The target is a PA2169 family four-helix-bundle protein from an unclassified Erythrobacter, with this sequence: MTTVDLIKNLTQTTYDSVEGYRLAAEKSDNPTLERAFARRAGDRAEILNRLNSAIQSRGEAPVTAASTQGKAHQFFLTLTEALGDSNEAAIKRVEEGEEYLAEQFRDALKREDLDKDTRMLIETAYRDVREGERFSDMLEQHYA
The binder is a nanobody, numbered here simply by position along the chain shown, and its starting sequence was: EVQLVESGGGLVQAGGSLRLSCVASGIKKGLWNTAWYRQPPGNERDWVATIIFDVTYYADSVKGRFTVSRDNAKNTLYLQMNSLEPEDTATYYCWDNYRKIWGQGTLVTVSS

Computed backbone of the complex, before any changes:
């Protein structure tokens, strides 16, 4: 797997989470949840921009649409359906999706063949991704 | 019913500028993942630019010349096109990626 392919895979997973949170915000009947999901989507989009900028600087097209078969796509796409079922279902989907996203970044950082710029990019993005794990904890405390 | 309506196309000389608008109607929450595409005469529809929240992306062929933006209060997507060349001649389409709907298109003709 080339360095740009690795970045594209992480970016696709990141995009899927942005779309998932945006859709969740739009489907939410609770104004506080709506704002929380919208804020999460916006914060995650800043990570997406850094990753896409790195992709474009390497001569590749940015990730701007959901994957059709990615595991993160399944978790975050079904978040809106889980909201229709219950707050607990939605919280579980958030937890599962955020854990998967963080795992993808952790696994990427285990590679010994990353150049310095690529490692720094992924480390910076991972730090911000980890805040998403705290987001699921916050939802459990306030909306479970 | 959600609809996207483009406007602002027309005939312009090479080197000139145009600003396209795409007004969304029938929506409450606004646009968030939207794009401009263009279809040159006799060719396939090509991606031009995308805006996701406040993050913008451009095809290499338009980078530095075109700017996509959005006014959430008006549910309107814009494409500012500068330094136009004859190869920019196309019908320009607005695309809402969340709702999977296209606008009707607006024709831009750039003369030499």
């Amino acid at each position: 797997m080339t360095t740009v392919d690795l970045i594209k895979n992480l970016t696709q997973t990141t995009y899927d989470s942005v779309e998932g949170y945006r859709l969740a915000a739009e489907k939410s009947d609770n104004p506080t949840l709506e704002r929380a999901f919208a804020r999460r989507a916006g914060d995650r989009a800043e990570i997406l921009n850094r990753l896409n900028s790195a992709i474009q600087s390497r001569g590749e097209a940015p990730v701007t649409a959901a994957s059709t078969q990615g595991k993160a796509h399944q978790f975050f796409l079904t978040l809106t359906e889980a909201l229709g079922d219950s707050n607990e279902a939605a919280i579980k989907r958030v937890e599962e999706g955020e854990e998967y996203l963080a795992e993808q970044f952790r696994d990427a950082l285990k590679r010994e063949d990353l150049d310095k710029d690529t490692r720094m990019l992924i480390e910076t993005a991972y730090r911000d991704v980890r805040e998403g794990e705290r987001f699921s904890d916050m939802l459990e405390q306030h909306y479970a | 019913e959600v609809q996207l309506v483009e406007s602002g196309g027309g005939l312009v000389q090479a080197g000139g500028s145009l600003r396209l608008s795409c007004v969304a109607s029938g929506i409450k929450k606004g646009l968030w993942n939207t794009a401009w595409y263009r279809q040159p005469p006799g060719n396939e529809r090509d991606w031009v630019a995308t805006i996701i929240f406040d993050v913008t992306y451009y095809a290499d062929s338009v980078k530095g010349r075109f700017t996509v933006s959005r006014d959430n209060a008006k549910n309107t997507l814009y494409l500012q096109m500068n330094s136009l060349e004859p190869e920019d001649t196309a019908t320009y389409y607005c695309w809402d990626n969340y709702r999977k709907i296209w606008g009707q298109g607006t024709l831009v003709t750039v003369s030499s």
Every structure and every outcome described below was computed, not measured, so real binding could turn out differently.

The first variant carried two changes, Y57F and R99N. It was inferior to the parent, here the starting design, by the score, so the parent stayed as it was. Position 57 lies in the second binding loop (CDR2) and position 99 in the third (CDR3). Y57F removes only a hydroxyl and keeps the ring, whereas R99N swaps a long, positively charged side chain for a short, neutral one. The complex was not modelled reliably enough, before or after, to say what either residue touched. Losing a positive charge could matter against a target surface rich in glutamate, but that is an inference, and the pairing leaves the two effects unseparated.

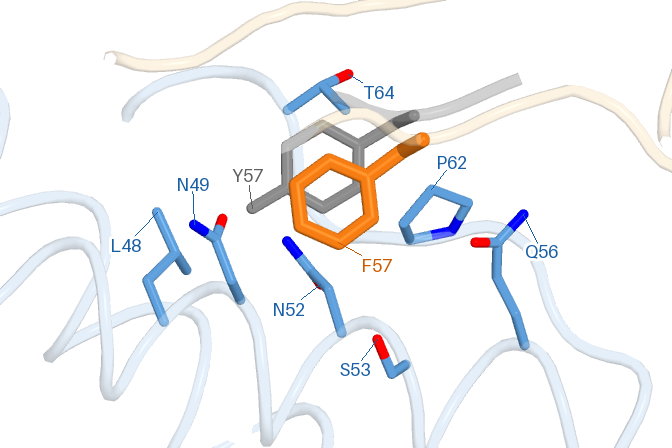
Close-up of Y57F, with the old side chain in gray, the new one in orange and target residues including Asn49, Asn52, Pro62 and Thr64 in blue. These views use one predicted model apiece and draw its polar contacts as dashes; some don't hold up in repeat predictions, and the text doesn't count them.

Next came F53R, a single change in CDR2. Predicted affinity fell, and the parent was kept. Phenylalanine is nonpolar and aromatic; arginine is long, flexible and positively charged. Neither version gave a dependable model of the complex, so no contact can be named as lost or gained. One plausible reading is that residue 53 faces a part of the target that favors a nonpolar side chain over a charged one.

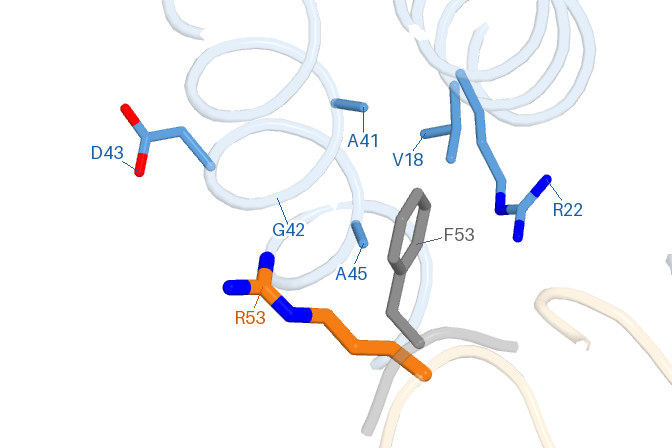
Close-up of F53R beside target residues Val18, Arg22, Asp43 and Ala45.

The next variant made one change in the first binding loop (CDR1), W32Y. By the score it was inferior to the parent, which again carried forward unaltered. Both side chains are aromatic, but tyrosine is smaller and ends in a hydroxyl, so it offers less nonpolar surface. That reduction may be what cost predicted affinity. The contacts cannot settle the matter, because the modelled placement of the binder was uncertain with either residue.

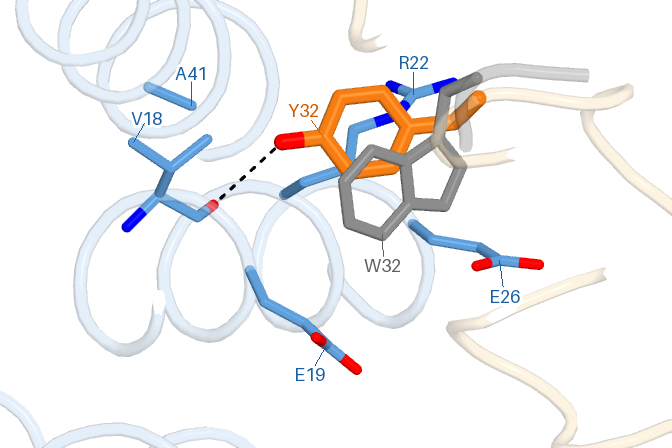
Close-up of W32Y near target residues Val18, Glu19, Arg22 and Glu26.

Two CDR2 changes were then combined, T50S and Y57Q. The pair lowered predicted affinity, and the parent did not change. T50S trims a methyl group and keeps the hydroxyl; Y57Q is the larger alteration, replacing an aromatic ring with a flexible, polar amide. The loss of the ring is a reasonable suspect, though only a suspect: the two changes were never tried apart, and the models gave no trustworthy contacts for either residue.

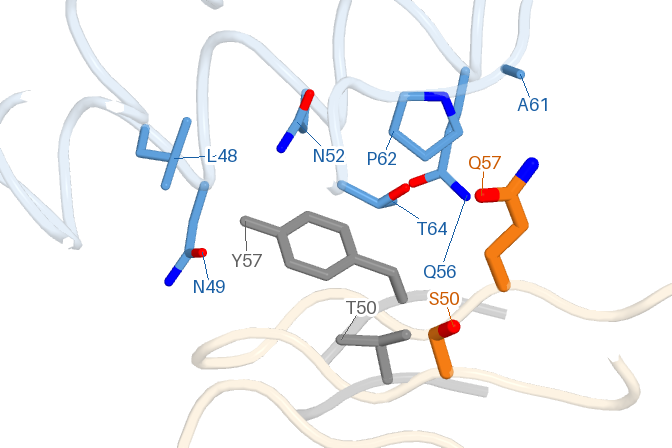
Close-up of Y57Q and T50S, with target residues Asn49, Asn52, Pro62 and Thr64 drawn.

The following variant was Y98F, a single change in CDR3. Predicted affinity rose, and this variant became the new parent. The tyrosine's contacts could not be read from the earlier model. With phenylalanine in place, the model became clear enough to show the ring lying against Glu19, Arg22, Leu23 and Glu26, all on helices of the target. The two residues differ by one hydroxyl, so the gain may reflect a ring that settles more easily at this site without a polar group to accommodate.

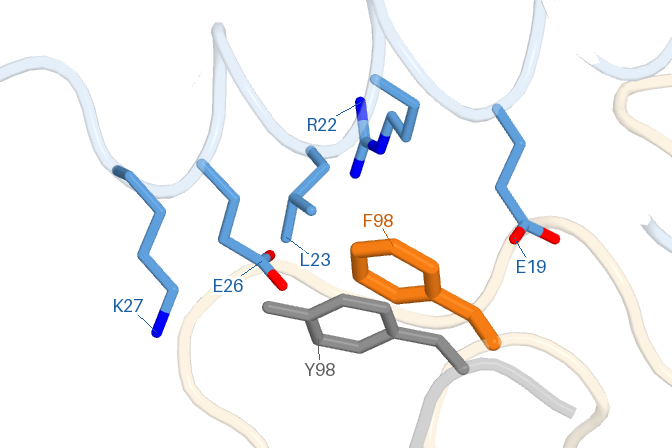
Close-up of Y98F with target residues Glu19, Arg22, Leu23 and Glu26.

Y57L came next, again in CDR2. This variant was far superior to its parent by the score and took its place. In the parent, Tyr57 hydrogen-bonded to the target's Asn52 and rested against both Asn52 and Pro62. Leu57 kept only the contact with Pro62. Around it, however, the modelled interface shifted: the binder's Ile52 now met the target's Tyr15, and Asp54 formed hydrogen bonds to Asn49 through both its backbone and its side chain. A backbone hydrogen bond from Lys29 to Arg22 disappeared. A compact, nonpolar leucine suits a proline, and it may also have let the rest of the loop sit better.

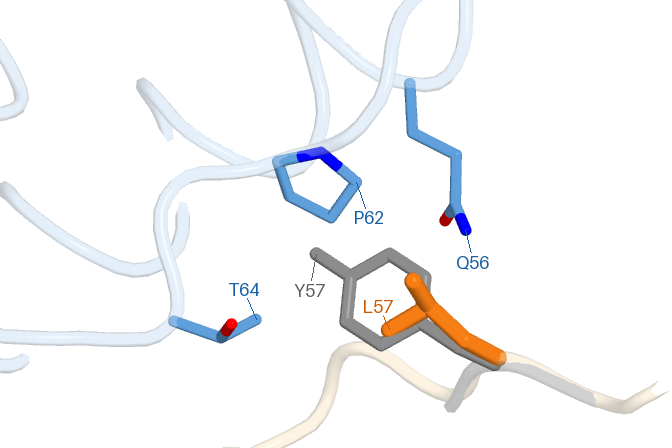
Close-up of Y57L near target residues Gln56, Pro62 and Thr64, with the old binder laid onto the new pose.

The next variant returned to CDR3 with F98N. Predicted affinity fell sharply, so the parent stayed in place. Phe98 had been lying against Glu19, Arg22 and Leu23. With asparagine there, the model no longer placed the binder dependably, and no replacement contacts could be read. Asparagine is small and polar and cannot supply the broad nonpolar face of an aromatic ring, which probably explains much of the loss.

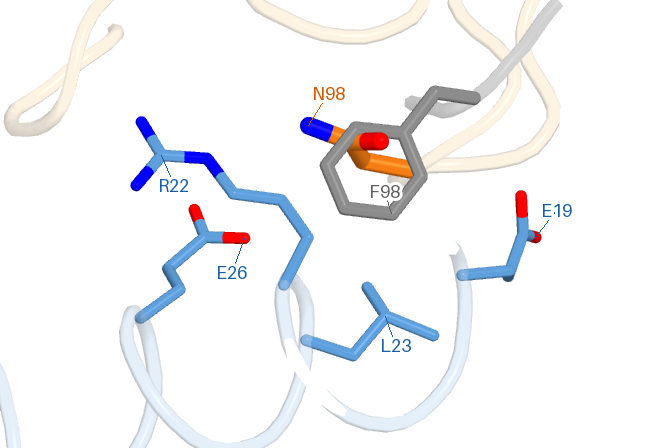
Close-up of F98N, showing target residues Glu19, Arg22, Leu23 and Glu26.

Two neighboring CDR3 residues were altered together in the next variant, N97D and F98L. It was far inferior by the score, and the parent was retained. In the parent, the side chain of Asn97 hydrogen-bonded to the backbone of Thr64, in a loop of the target, while Phe98 covered Glu19, Arg22 and Leu23. Neither set of contacts could be read from the new model. Aspartate brings a negative charge and leucine lacks a ring, so either change could have done harm. Because they were made together, the blame cannot be divided.

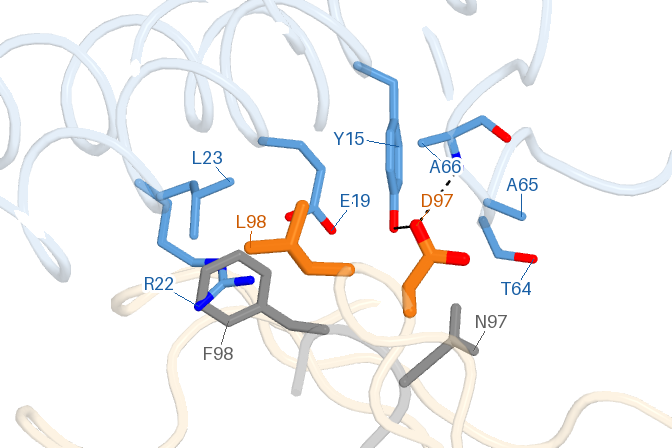
Close-up of F98L and N97D beside target residues Glu19, Arg22, Leu23 and Thr64.

The next variant joined a CDR1 change, K29E, to a CDR3 change, F98W. Predicted affinity dropped a long way, and the parent was unchanged. Lys29 had formed a salt bridge with the target's Glu34 and rested against it, while Phe98 kept its place over Glu19, Arg22 and Leu23. After the changes, the model was too uncertain to show contacts for either residue. K29E reverses the charge, and a glutamate near Glu34 would be expected to repel it. Tryptophan is also bulkier than phenylalanine, so the share owed to each change remains open.

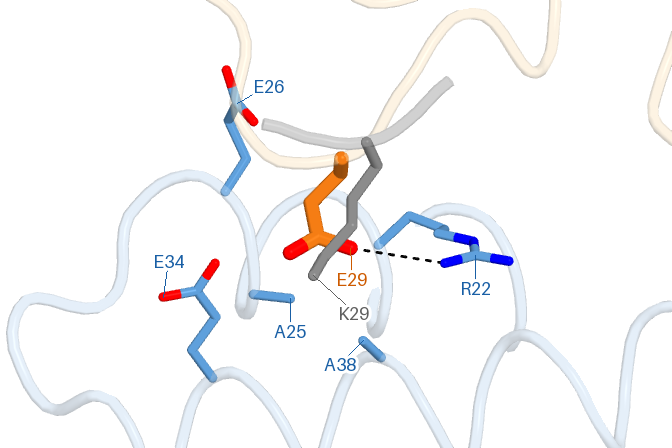
Close-up of K29E with target residues Arg22, Glu26 and Glu34.

Two CDR2 changes followed, D54N and L57M. Together they made the variant far inferior to the parent by the score, and the parent was kept. Asp54 had held Asn49 with a backbone hydrogen bond, a side-chain hydrogen bond and close packing; Asn54 retained only the backbone bond. Met57 still rested against Pro62, just as Leu57 had. The visible loss is therefore at position 54, where a charged side chain became neutral. That points toward D54N without proving it, since the two changes came as a pair.

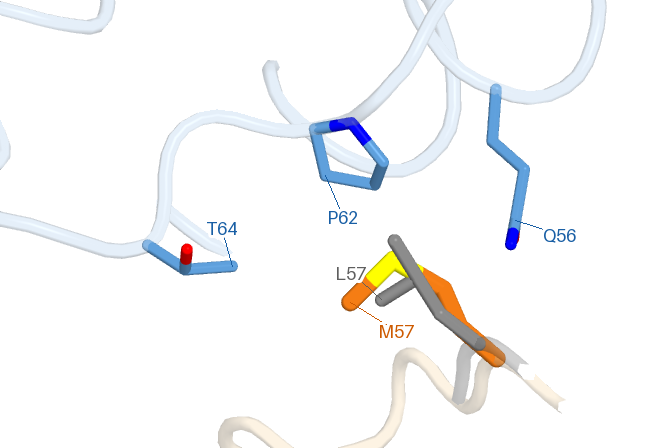
Close-up of L57M near target residues Gln56, Pro62 and Thr64.

The next variant tested V55Q, also in CDR2. Predicted affinity was much lower, and the parent remained in use. Val55 had sat against Asn52, on a helix, and Pro62, in a loop. With glutamine, the modelled complex lost its definition and no contacts could be assigned. Valine is compact and nonpolar, while glutamine is longer and carries an amide that prefers water or a hydrogen-bonding partner. That mismatch beside a proline is a likely reason for the fall.

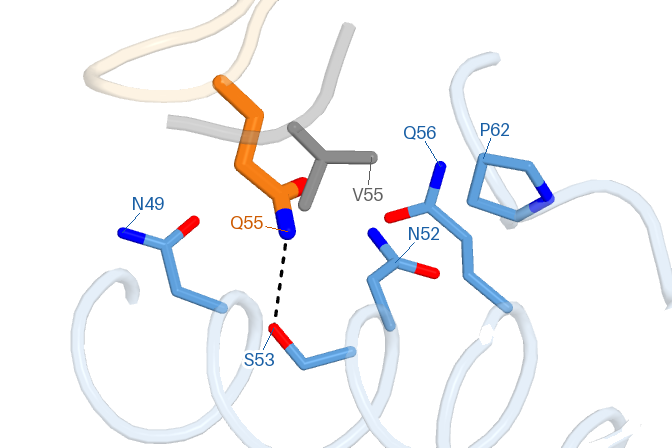
Close-up of V55Q with target residues Asn49, Asn52 and Pro62.

F98K was the next change, once more at the center of CDR3. By the score this variant was far inferior, so the parent held its position. Phe98's contacts with Glu19, Arg22 and Leu23 could not be recovered in any readable form with lysine. The nearby glutamates might seem to invite a positive charge, yet lysine has no ring to cover this patch. The prediction suggests that aromatic, nonpolar contact matters more here than charge.

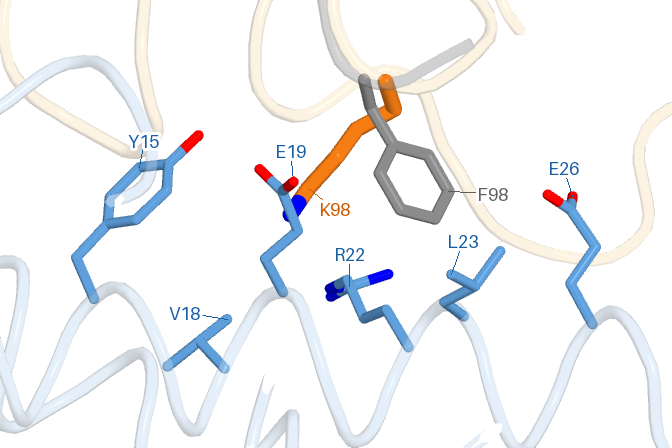
Close-up of F98K near target residues Glu19, Arg22, Leu23 and Glu26, with the variant laid onto the earlier design's pose.

The next variant made a single CDR1 change, K29S. Predicted affinity rose, and this variant became the new parent. Lys29 had reached Glu34 and formed a salt bridge with it. Ser29 gave that up and instead hydrogen-bonded to Glu26, through both its backbone and its side chain. Phe98 also came to rest against Glu26. A small, polar serine may let the loop sit close to Glu26, an advantage that would outweigh the lost salt bridge in the prediction.

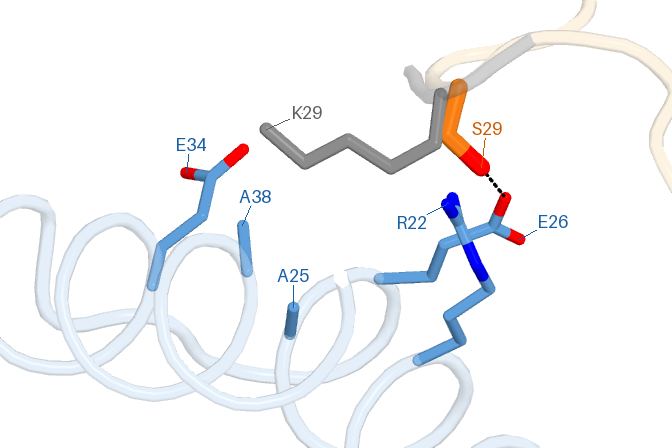
Close-up of K29S beside target residues Arg22, Glu26 and Glu34.

K28R in CDR1 and F53L in CDR2 were then introduced together. The variant was superior to its parent by the score and replaced it. Arg28 reproduced the contacts of Lys28: a side-chain hydrogen bond to the backbone of Glu26, packing against the same residue, and a salt bridge with Glu34. At position 53, Phe had touched Val18, Arg22, Ala45 and Leu48, whereas Leu touched Ala45, Leu48 and Asn49. Both changes preserve the general character of the side chain, positive in one case and nonpolar in the other. The contacts do not reveal which of them produced the gain.

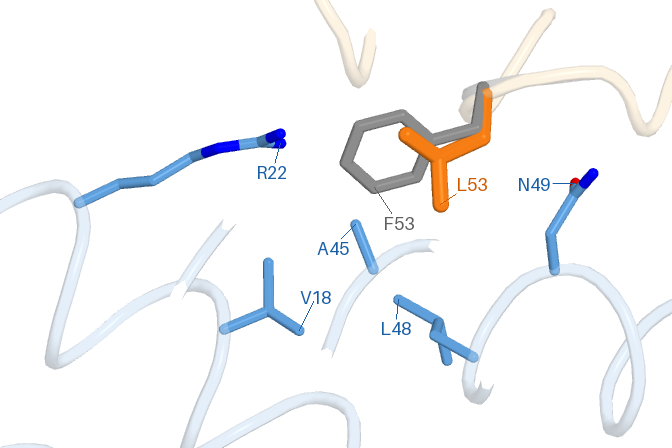
Close-up of F53L with target residues Val18, Arg22, Ala45, Leu48 and Asn49.

The next variant, F98Y, put the tyrosine back into CDR3. Predicted affinity fell heavily, and the parent was not replaced. Tyr98 still lay against Glu19, Arg22 and Leu23, and it gained a hydrogen bond to Glu26. In exchange, the packing of residue 98 against Glu26 was gone, as was the backbone hydrogen bond from Ser29 to that same glutamate. The added hydroxyl may have disturbed a well-settled arrangement around Glu26. An extra hydrogen bond is not always a net gain.

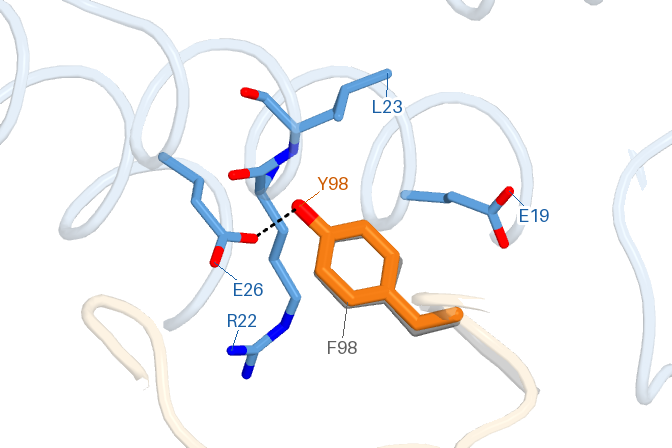
Close-up of F98Y near target residues Glu19, Arg22, Leu23 and Glu26.

L53Y came next, in CDR2. The variant was inferior by the score, and the parent carried on. Leu53 had rested against Ala45, Leu48 and Asn49. Tyr53 kept Ala45 and Asn49 and added a hydrogen bond to Arg22, but it no longer touched Leu48. Exchanging nonpolar contact with a leucine for one polar interaction may be a poor trade at this spot.

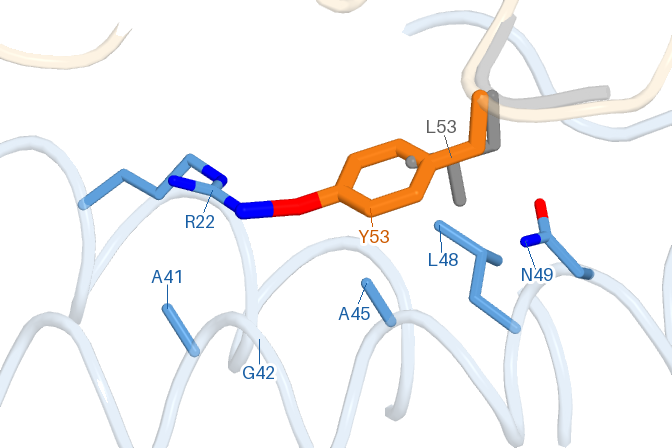
Close-up of L53Y with target residues Arg22, Ala45, Leu48 and Asn49.

The next variant combined N33M in CDR1 with L57D in CDR2. Predicted affinity fell far below that of the parent, which was kept. The side chain of Asn33 had made hydrogen bonds to Tyr15 and to the backbone of Thr64, and Leu57 had rested against Pro62. None of these contacts could be read from the new model. Methionine cannot offer asparagine's hydrogen bonds, and aspartate puts a charge where a nonpolar side chain had been. Either could be responsible, and the pair does not show which.

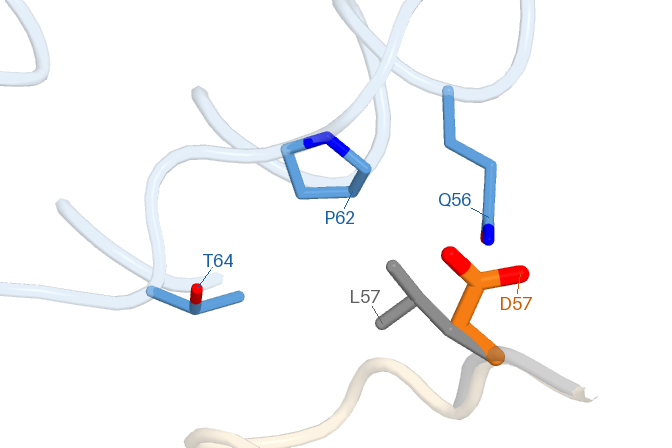
Close-up of L57D near target residues Gln56, Pro62 and Thr64, with the variant laid onto the earlier design's pose.

The best design overall was therefore the variant that brought in K28R and F53L, on top of Y98F, Y57L and K29S. It was far superior to the starting design by the score, and its modelled interface was confident. Its sequence is: EVQLVESGGGLVQAGGSLRLSCVASGIRSGLWNTAWYRQPPGNERDWVATIILDVTLYADSVKGRFTVSRDNAKNTLYLQMNSLEPEDTATYYCWDNFRKIWGQGTLVTVSS

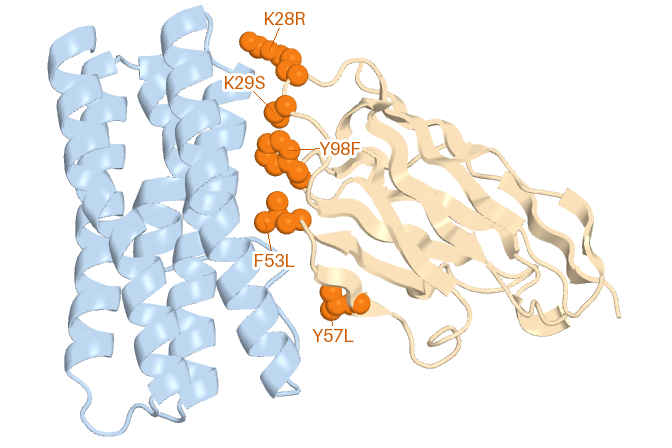
The whole final complex, with the target in pale blue, the binder in pale orange and the side chains that differ from the start as orange spheres.

What the predictions favor for this target is a nonpolar core ringed by well-placed polar contacts. The clearest requirement is phenylalanine at position 98, against Glu19, Arg22, Leu23 and Glu26. Tyrosine, asparagine and lysine each did worse there on their own; leucine and tryptophan also failed, but only alongside other changes. Trp32 covers Tyr15, Val18, Glu19 and Arg22, and the smaller tyrosine was predicted to be weaker.

In CDR2, compact nonpolar side chains are favored. Val55 suits Asn52 and Pro62, and glutamine in its place was costly. Leu57 meets Pro62 and clearly improved on tyrosine, while the other residues tried at 57 were tested only in pairs. Leu53 sits against Ala45, Leu48 and Asn49; arginine and tyrosine were poor choices at 53, although leucine's own benefit is not separated from that of K28R. Ile52, against Tyr15 and Thr64, fits the same pattern but was never varied.

Polar positions need the right partner. Asp54 binds Asn49, Asn33 binds Tyr15 and the backbone of Thr64, and Asn97 binds that same backbone. Keeping all three is prudent, though each was altered only together with another residue. Ser29 suits Glu26 better than lysine did. A positive residue at 28 can reach both Glu26 and Glu34, and Arg99 forms a salt bridge with Glu26, so positive charge at these two places looks sensible, if not proven.

The things to avoid are polar or charged replacements in the nonpolar core, a negative charge facing the target's glutamates, and the assumption that one more hydrogen bond must help. At both 98 and 53, a tyrosine that gained a hydrogen bond was still predicted to bind less well.